# A nanobody against an ArnR1-like winged helix protein

The starting design is a 121-residue nanobody set against an ArnR1-like winged helix-turn-helix domain-containing protein from unclassified Nitrososphaerota. Its CDR3 reaches onto the target's helices, while all three CDRs and part of the framework gather around a strand and the loop that follows it. The structures, and every judgment of whether an edit strengthens, weakens or preserves binding, are computed rather than measured.

Target sequence: MSAAYGTNLMSSVMEGKTISRKVNFRCKHEILRDILGYVKEQPRIKTHIMHHCNLSYTMLSFYLQLCIGMGLLVWDLSNSGALRITESGHRLFQVLMMLKGGM

Starting nanobody: QVQLVESGGGLVQAGGSLRLSCAASGRTDGINAMGWFRQAPGKEREFVAVVYWIGGTTDYAHSVKGRFTISRDNAKNTVYLQMNSLKPEDTAVYYCAVDIILSAIENKIYWGQGTQVTVSS

Folding the sequences together gives this model.
Amino acid sequence: MSAAYGTNLMSSVMEGKTISRKVNFRCKHEILRDILGYVKEQPRIKTHIMHHCNLSYTMLSFYLQLCIGMGLLVWDLSNSGALRITESGHRLFQVLMMLKGGM
Amino acid sequence: QVQLVESGGGLVQAGGSLRLSCAASGRTDGINAMGWFRQAPGKEREFVAVVYWIGGTTDYAHSVKGRFTISRDNAKNTVYLQMNSLKPEDTAVYYCAVDIILSAIENKIYWGQGTQVTVSS
Repeated sequence: MSAAYGTNLMSSVMEGKTISRKVNFRCKHEILRDILGYVKEQPRIKTHIMHHCNLSYTMLSFYLQLCIGMGLLVWDLSNSGALRITESGHRLFQVLMMLKGGM
Repeated sequence: QVQLVESGGGLVQAGGSLRLSCAASGRTDGINAMGWFRQAPGKEREFVAVVYWIGGTTDYAHSVKGRFTISRDNAKNTVYLQMNSLKPEDTAVYYCAVDIILSAIENKIYWGQGTQVTVSS
């Protein structure tokens, strides 16, 4: 968490103004966490991922390429058109949740 | 642009075993998974088993778990289905499928011609 010192270093304070604009935009690990968290519950088609995770088509393409390329998601052959989370995807999701919540 | 050749089907008595093979050829870049589906007369095609190319993870329809085993040979782009303890209700045409990644947001499934498995009581 960006604490009262969300500027805990001067770089974080200088990003305070940038942080208010950044609060309107998720960083990459937050988007990955949102996608993996949604897909881990059950296989999801890409349009549902796009809408649930509030992504543009361009961002959906980028993150699906990343997730499939890193082996975090795969196309679910048993459920045509859907993506399924892998064991690696589950592991990364847990790491990303630890970053968000501080375990 | 992908061709699948199944083999290994036939007639077998209940309790028996069969081993199906399926080789993929052509443009096989980007294989995501290979698997088996089956279709009995008058029924919809149903999922049987899948193996994913990255990681080698497998999955099975509940009706075949513990009896069927899917395996692969990545170098030959070939998938196998070992079917043990066969039952008359396993009688169907078995189709091999390969799932090819075309782009970040698009894939295509190619199907074999099917091989008949008949289990008599």

Numbering is sequential along each chain, with no antibody scheme applied. Binder Asn32 and Asn107 meet Trp75 on the target's strand, and binder Tyr52 lies against the neighbouring Val74. The target's Leu77, in the loop, rests among binder Phe37, Val50 and Ile109. Binder Ala104 and Ile105 supply the contacts to the helices. Each trial edits the best design so far, which I call the parent sequence.

## CDR1 and CDR2 along the strands

Trial 1 is T57W, at a CDR2 threonine with no lasting contact to the target. The call here is that predicted binding is sharply up. Trp57 lies against target Val74 and Thr86, probably because the indole spans a gap that threonine cannot. The edit is carried forward.

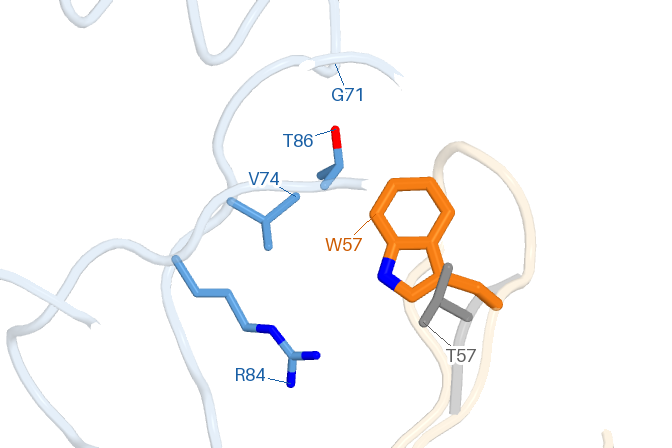
T57W, with the old side chain in gray, the new one in orange, and target Gly71, Val74, Arg84 and Thr86 in blue. Each close-up shows one of several predicted models, with close polar atoms joined by dashes; the discussion ignores those that don't recur across predictions.

Trial 2 is N32P in CDR1, where the asparagine leans on target Trp75 and hydrogen-bonds to its backbone. This one is flagged in the prediction as probably far looser than the parent sequence. No reliable placement emerges, so there are no new contacts to read. Proline cannot supply that hydrogen bond and may also distort the loop.

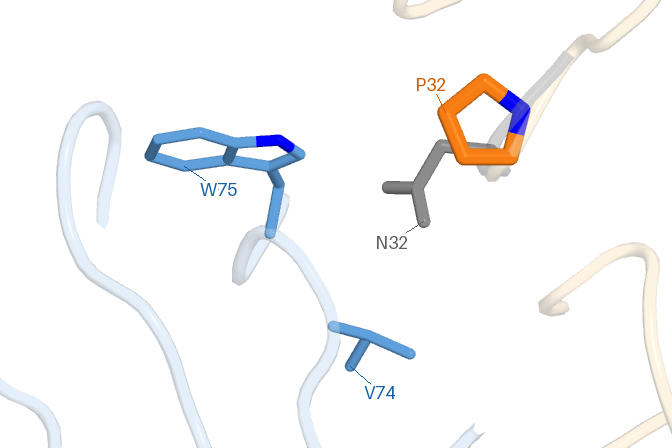
N32P laid onto the earlier design's pose, beside target Val74 and Trp75.

Trial 3, N32L, replaces the same amide at target Trp75 with a hydrocarbon of similar size. The modelled interface is likely much worse than the parent's. The complex is again poorly defined, which suggests that filling the space is not enough when the partner is a polar backbone group.

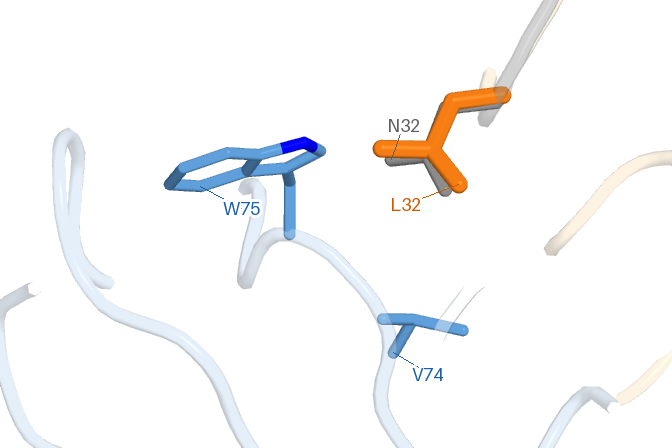
N32L superimposed on the earlier design's pose, with target Val74 and Trp75.

## CDR3 between the helices and target Trp75

Trial 4, N107S, shortens a binder asparagine that rests against target Trp75. With this edit, the nanobody is expected to bind far worse. Ser107 still touches the tryptophan, so the contacts alone do not explain the loss.

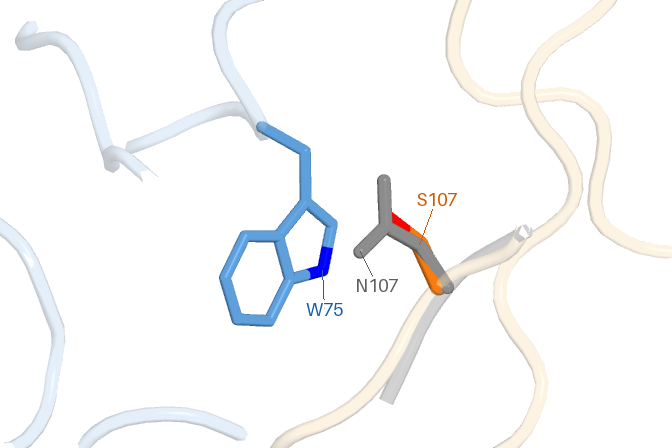
N107S next to target Trp75.

Trial 5 is I105T. The binder's isoleucine sits against target Tyr57, Ser61 and Leu64, and its backbone hydrogen-bonds to target Lys46. The computed verdict is that binding is steeply down. The variant has no trustworthy docking geometry. Threonine keeps the beta branch but is smaller and more polar, so I suspect this helical patch needs the fuller hydrophobic side chain.

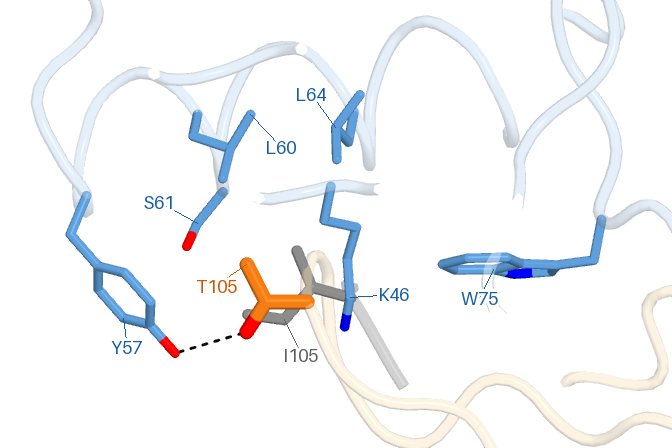
I105T among target Lys46, Tyr57, Leu60, Ser61, Leu64 and Trp75.

Trial 6, A104G, removes a binder methyl group that touches target Gln65. The prediction marks it as probably tighter than the parent sequence. Gly104 only grazes Gln65, but its neighbour Ile105 gains packing against target Lys46 and Gln65, while binder Trp57 loses target Thr86. Less bulk, or glycine's wider range of backbone angles, may let Ile105 settle closer. The edit joins T57W in the parent.

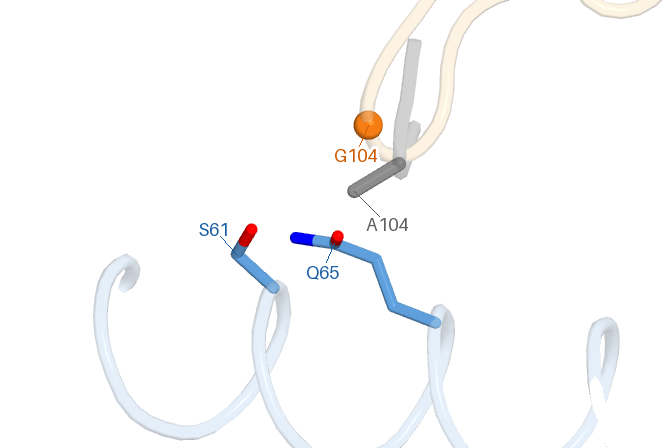
A104G beside target Ser61 and Gln65.

Trial 7, G104N, puts an amide where that glycine just brushes target Gln65. The resulting interface is predicted to be worse than the parent's. Asn104 lies against target Ser61 and Gln65 and hydrogen-bonds to both, yet binder Ile105 loses Gln65. As with alanine, a side chain here seems to cost Ile105 some packing, and the new hydrogen bonds may merely replace ones made with water. Glycine stays.

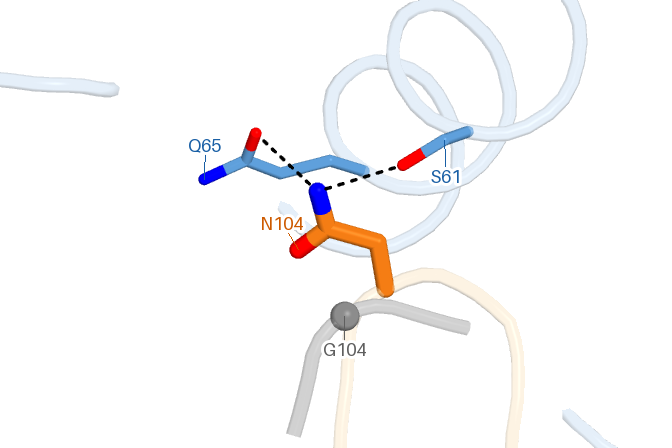
G104N with target Ser61 and Gln65.

Trial 8, N107T, swaps the binder asparagine lying on target Trp75 for a branched alcohol. If it is made, the nanobody is predicted to bind much more weakly. Thr107 keeps the tryptophan contact, while binder Ile105 slips off target Gln65. Since serine also fares badly, the amide's reach or its role in shaping CDR3 may be what matters.

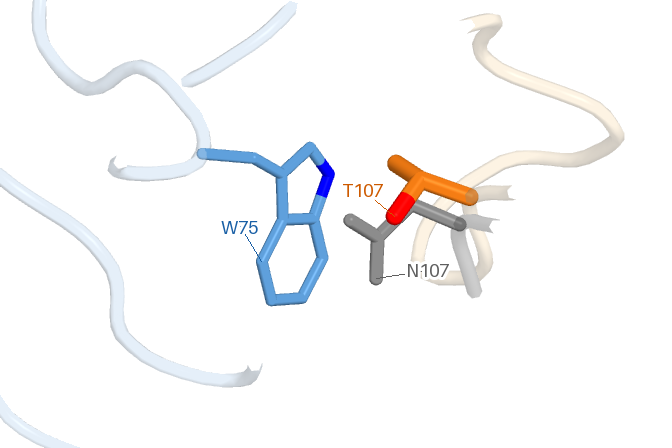
N107T beside target Trp75.

## CDR1 and CDR2 where strand meets loop

Trial 9 is Y52F. The binder's tyrosine covers target Val74 and hydrogen-bonds to the backbone of target Leu77. The call is a large fall in predicted binding. The nanobody's position becomes uncertain, and because only the hydroxyl is removed, its hydrogen bonding is the likely anchor.

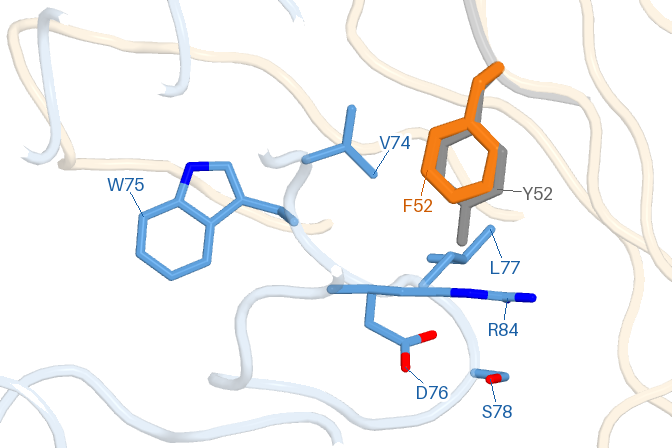
Y52F laid onto the earlier design's pose, with target Val74 through Ser78 and Arg84.

Trial 10, N32D, turns the binder amide bonded to the backbone of target Trp75 into a carboxylate. It is flagged as probably binding far more loosely than the parent in the model. No dependable complex results. Aspartate has nearly the same shape but is charged and cannot donate a hydrogen bond, so the site probably wants a neutral donor.

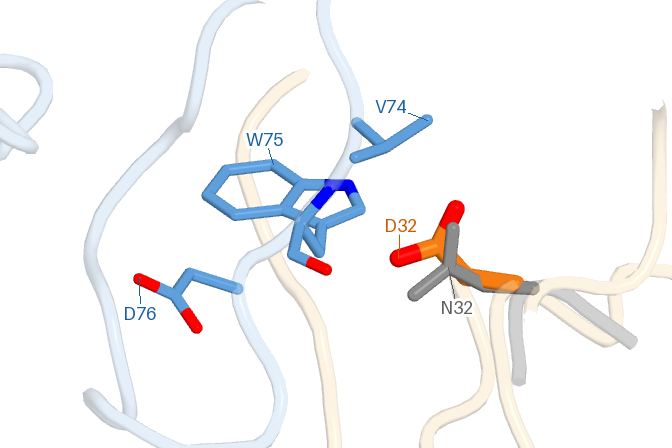
N32D overlaid on the earlier design's pose, near target Val74, Trp75 and Asp76.

Trial 11, Y52W, enlarges the binder ring that bridges target Val74 and the Leu77 backbone. The computed interface is likely far poorer than the parent's. The arrangement is too uncertain to assign contacts. Tryptophan has a donor, but presumably cannot put it where the tyrosine hydroxyl sits.

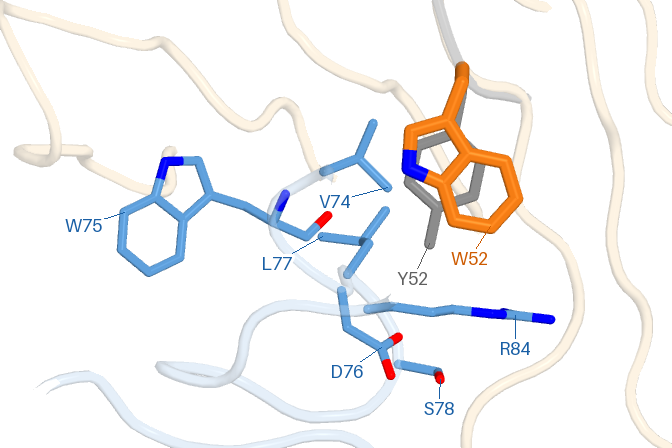
Y52W superimposed on the earlier design's pose, with target Val74 through Ser78 and Arg84.

Trial 12, N32R, places a long cation where the binder's asparagine meets target Trp75 and its backbone. With it, the nanobody is expected to bind far worse. Here too there is no well-defined binding mode. Arginine has donors to spare, but its length and charge probably do not suit so close an approach to the strand.

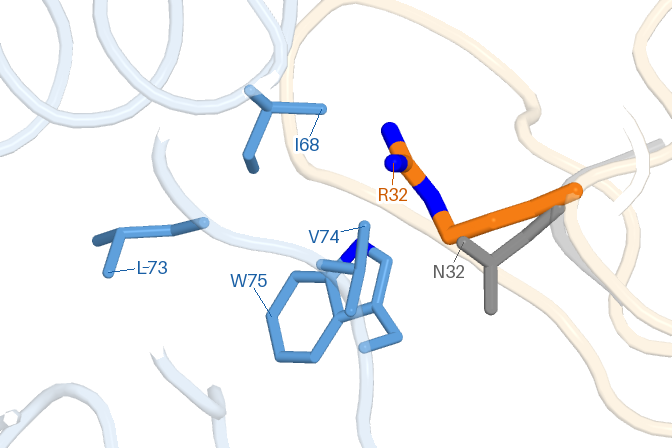
N32R laid onto the earlier design's pose, among target Ile68, Leu73, Val74 and Trp75.

Trial 13, Y52S, keeps a hydroxyl but drops the ring of the tyrosine contacting target Val74 and the Leu77 backbone. The verdict is that predicted binding is far down. The model cannot place this variant with any assurance. Taken with phenylalanine and tryptophan, this suggests that the ring both packs and holds the hydroxyl at the needed distance.

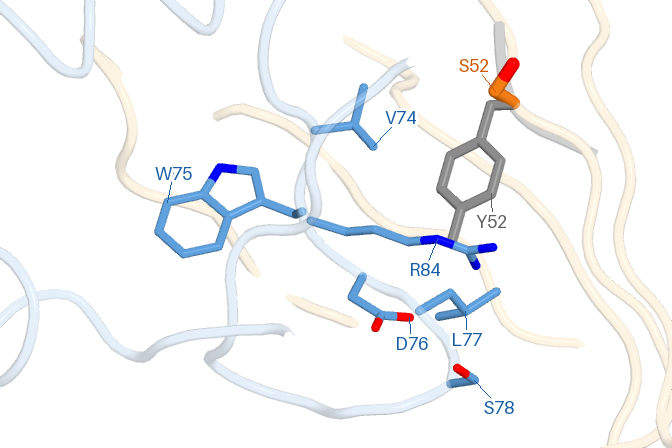
Y52S overlaid on the earlier design's pose, with target Val74 through Ser78 and Arg84.

## Around target Trp75, Leu77 and Ser80

Trial 14 is D99Q, at a CDR3 aspartate in only glancing contact with target Trp75 and Leu77. The prediction flags it as probably tighter than the parent sequence. Gln99 packs against both, and a longer, neutral side chain plausibly suits these hydrophobic neighbours better than a carboxylate. Binder Tyr52 gains a hydrogen bond to target Arg84, binder Asn107 gains one to the backbone of target Ser80, and binder Ile109 now reaches that serine. Binder Trp57 loses target Val74. The edit is kept.

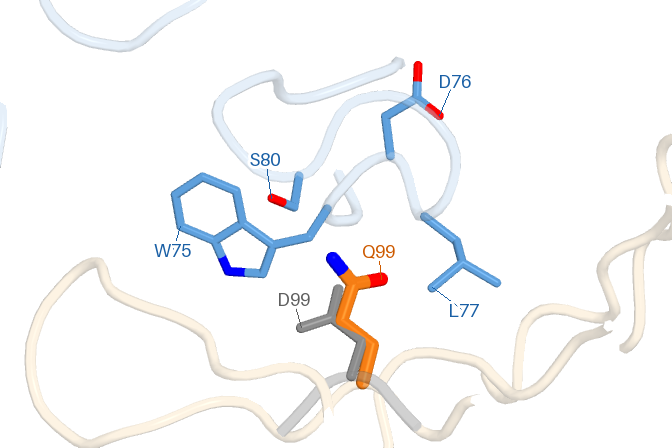
D99Q with target Trp75, Asp76, Leu77 and Ser80.

Trial 15, I109L, moves the branch point of a binder side chain resting on target Leu77 and Ser80. The modelled interface is likely about equal to the parent's. Leu109 only skims Leu77 and leaves Ser80, while binder Trp57 regains target Val74. These shifts may offset each other, and the parent keeps isoleucine.

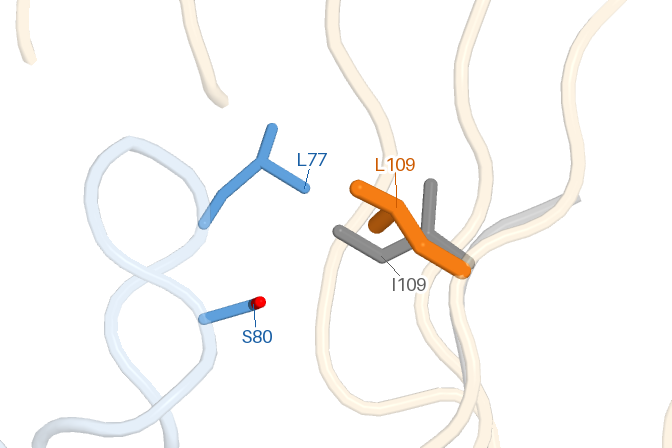
I109L beside target Leu77 and Ser80.

Trial 16, N32M, puts a flexible thioether in place of the binder amide that touches target Trp75 and bonds to its backbone. If this edit is made, binding is predicted to be far weaker. Met32 contacts target Ile68, Val74 and Trp75 but lacks the hydrogen bond. Binder Tyr52 bonds to the Trp75 backbone instead of target Arg84, and the hydrogen bonds from binder Ile105 to target Lys46 and from binder Asn107 to target Ser80 disappear. Extra packing apparently cannot replace the alignment that asparagine provides.

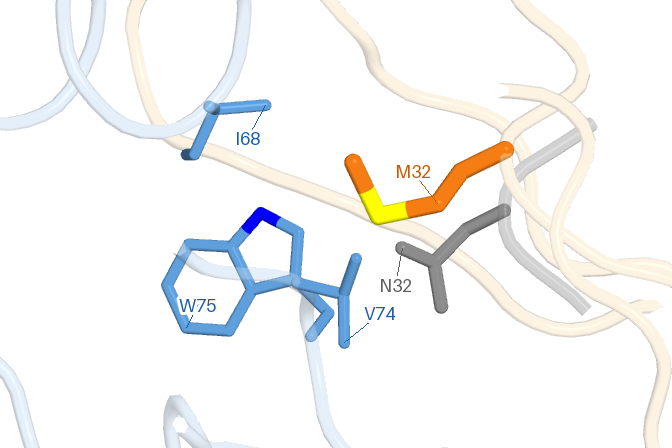
N32M among target Ile68, Val74 and Trp75.

## The interface as a whole

The best design carries T57W, A104G and D99Q. It is predicted to bind far better than the start, and its interface is modelled with confidence.

Final nanobody: QVQLVESGGGLVQAGGSLRLSCAASGRTDGINAMGWFRQAPGKEREFVAVVYWIGGWTDYAHSVKGRFTISRDNAKNTVYLQMNSLKPEDTAVYYCAVQIILSGIENKIYWGQGTQVTVSS

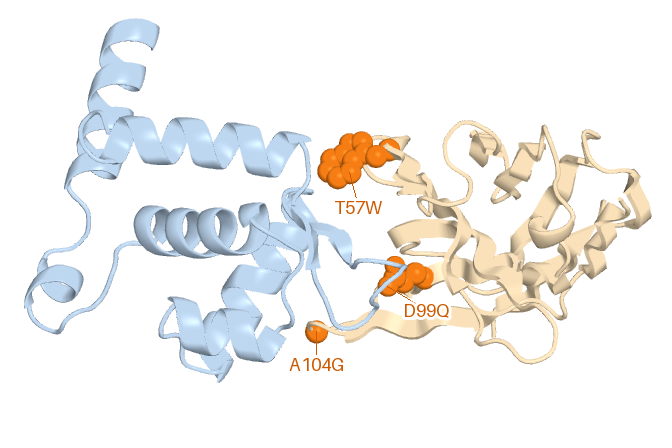
The final complex, with the target in pale blue, the binder in pale orange, and the side chains changed by T57W, A104G and D99Q as orange spheres.

The predictions favor a binder that meets the target's backbone precisely, with Asn32 bonding to target Trp75 and Tyr52 to target Leu77. On the helices they favor hydrophobic Ile105, with glycine beside it at 104. Around target Trp75 and Leu77 they favor neutral amides at binder positions 99 and 107 and an aliphatic residue at 109, where isoleucine and leucine do about equally well. Tryptophan is preferred to threonine at 57, although it keeps no steady contact in the final model, so its role there is unclear. Salt bridges from binder Asp59 to target Arg84 and from binder Glu106 to target Lys46 also appear, but like the framework contacts they are untested.

The predictions argue against replacing Asn32 or Tyr52 even with close relatives, against small hydroxyl residues at 105 or 107, and against a side chain at 104. Added local contacts, as with Asn104 and Met32, do not appear to pay when they disturb the binder's existing anchors.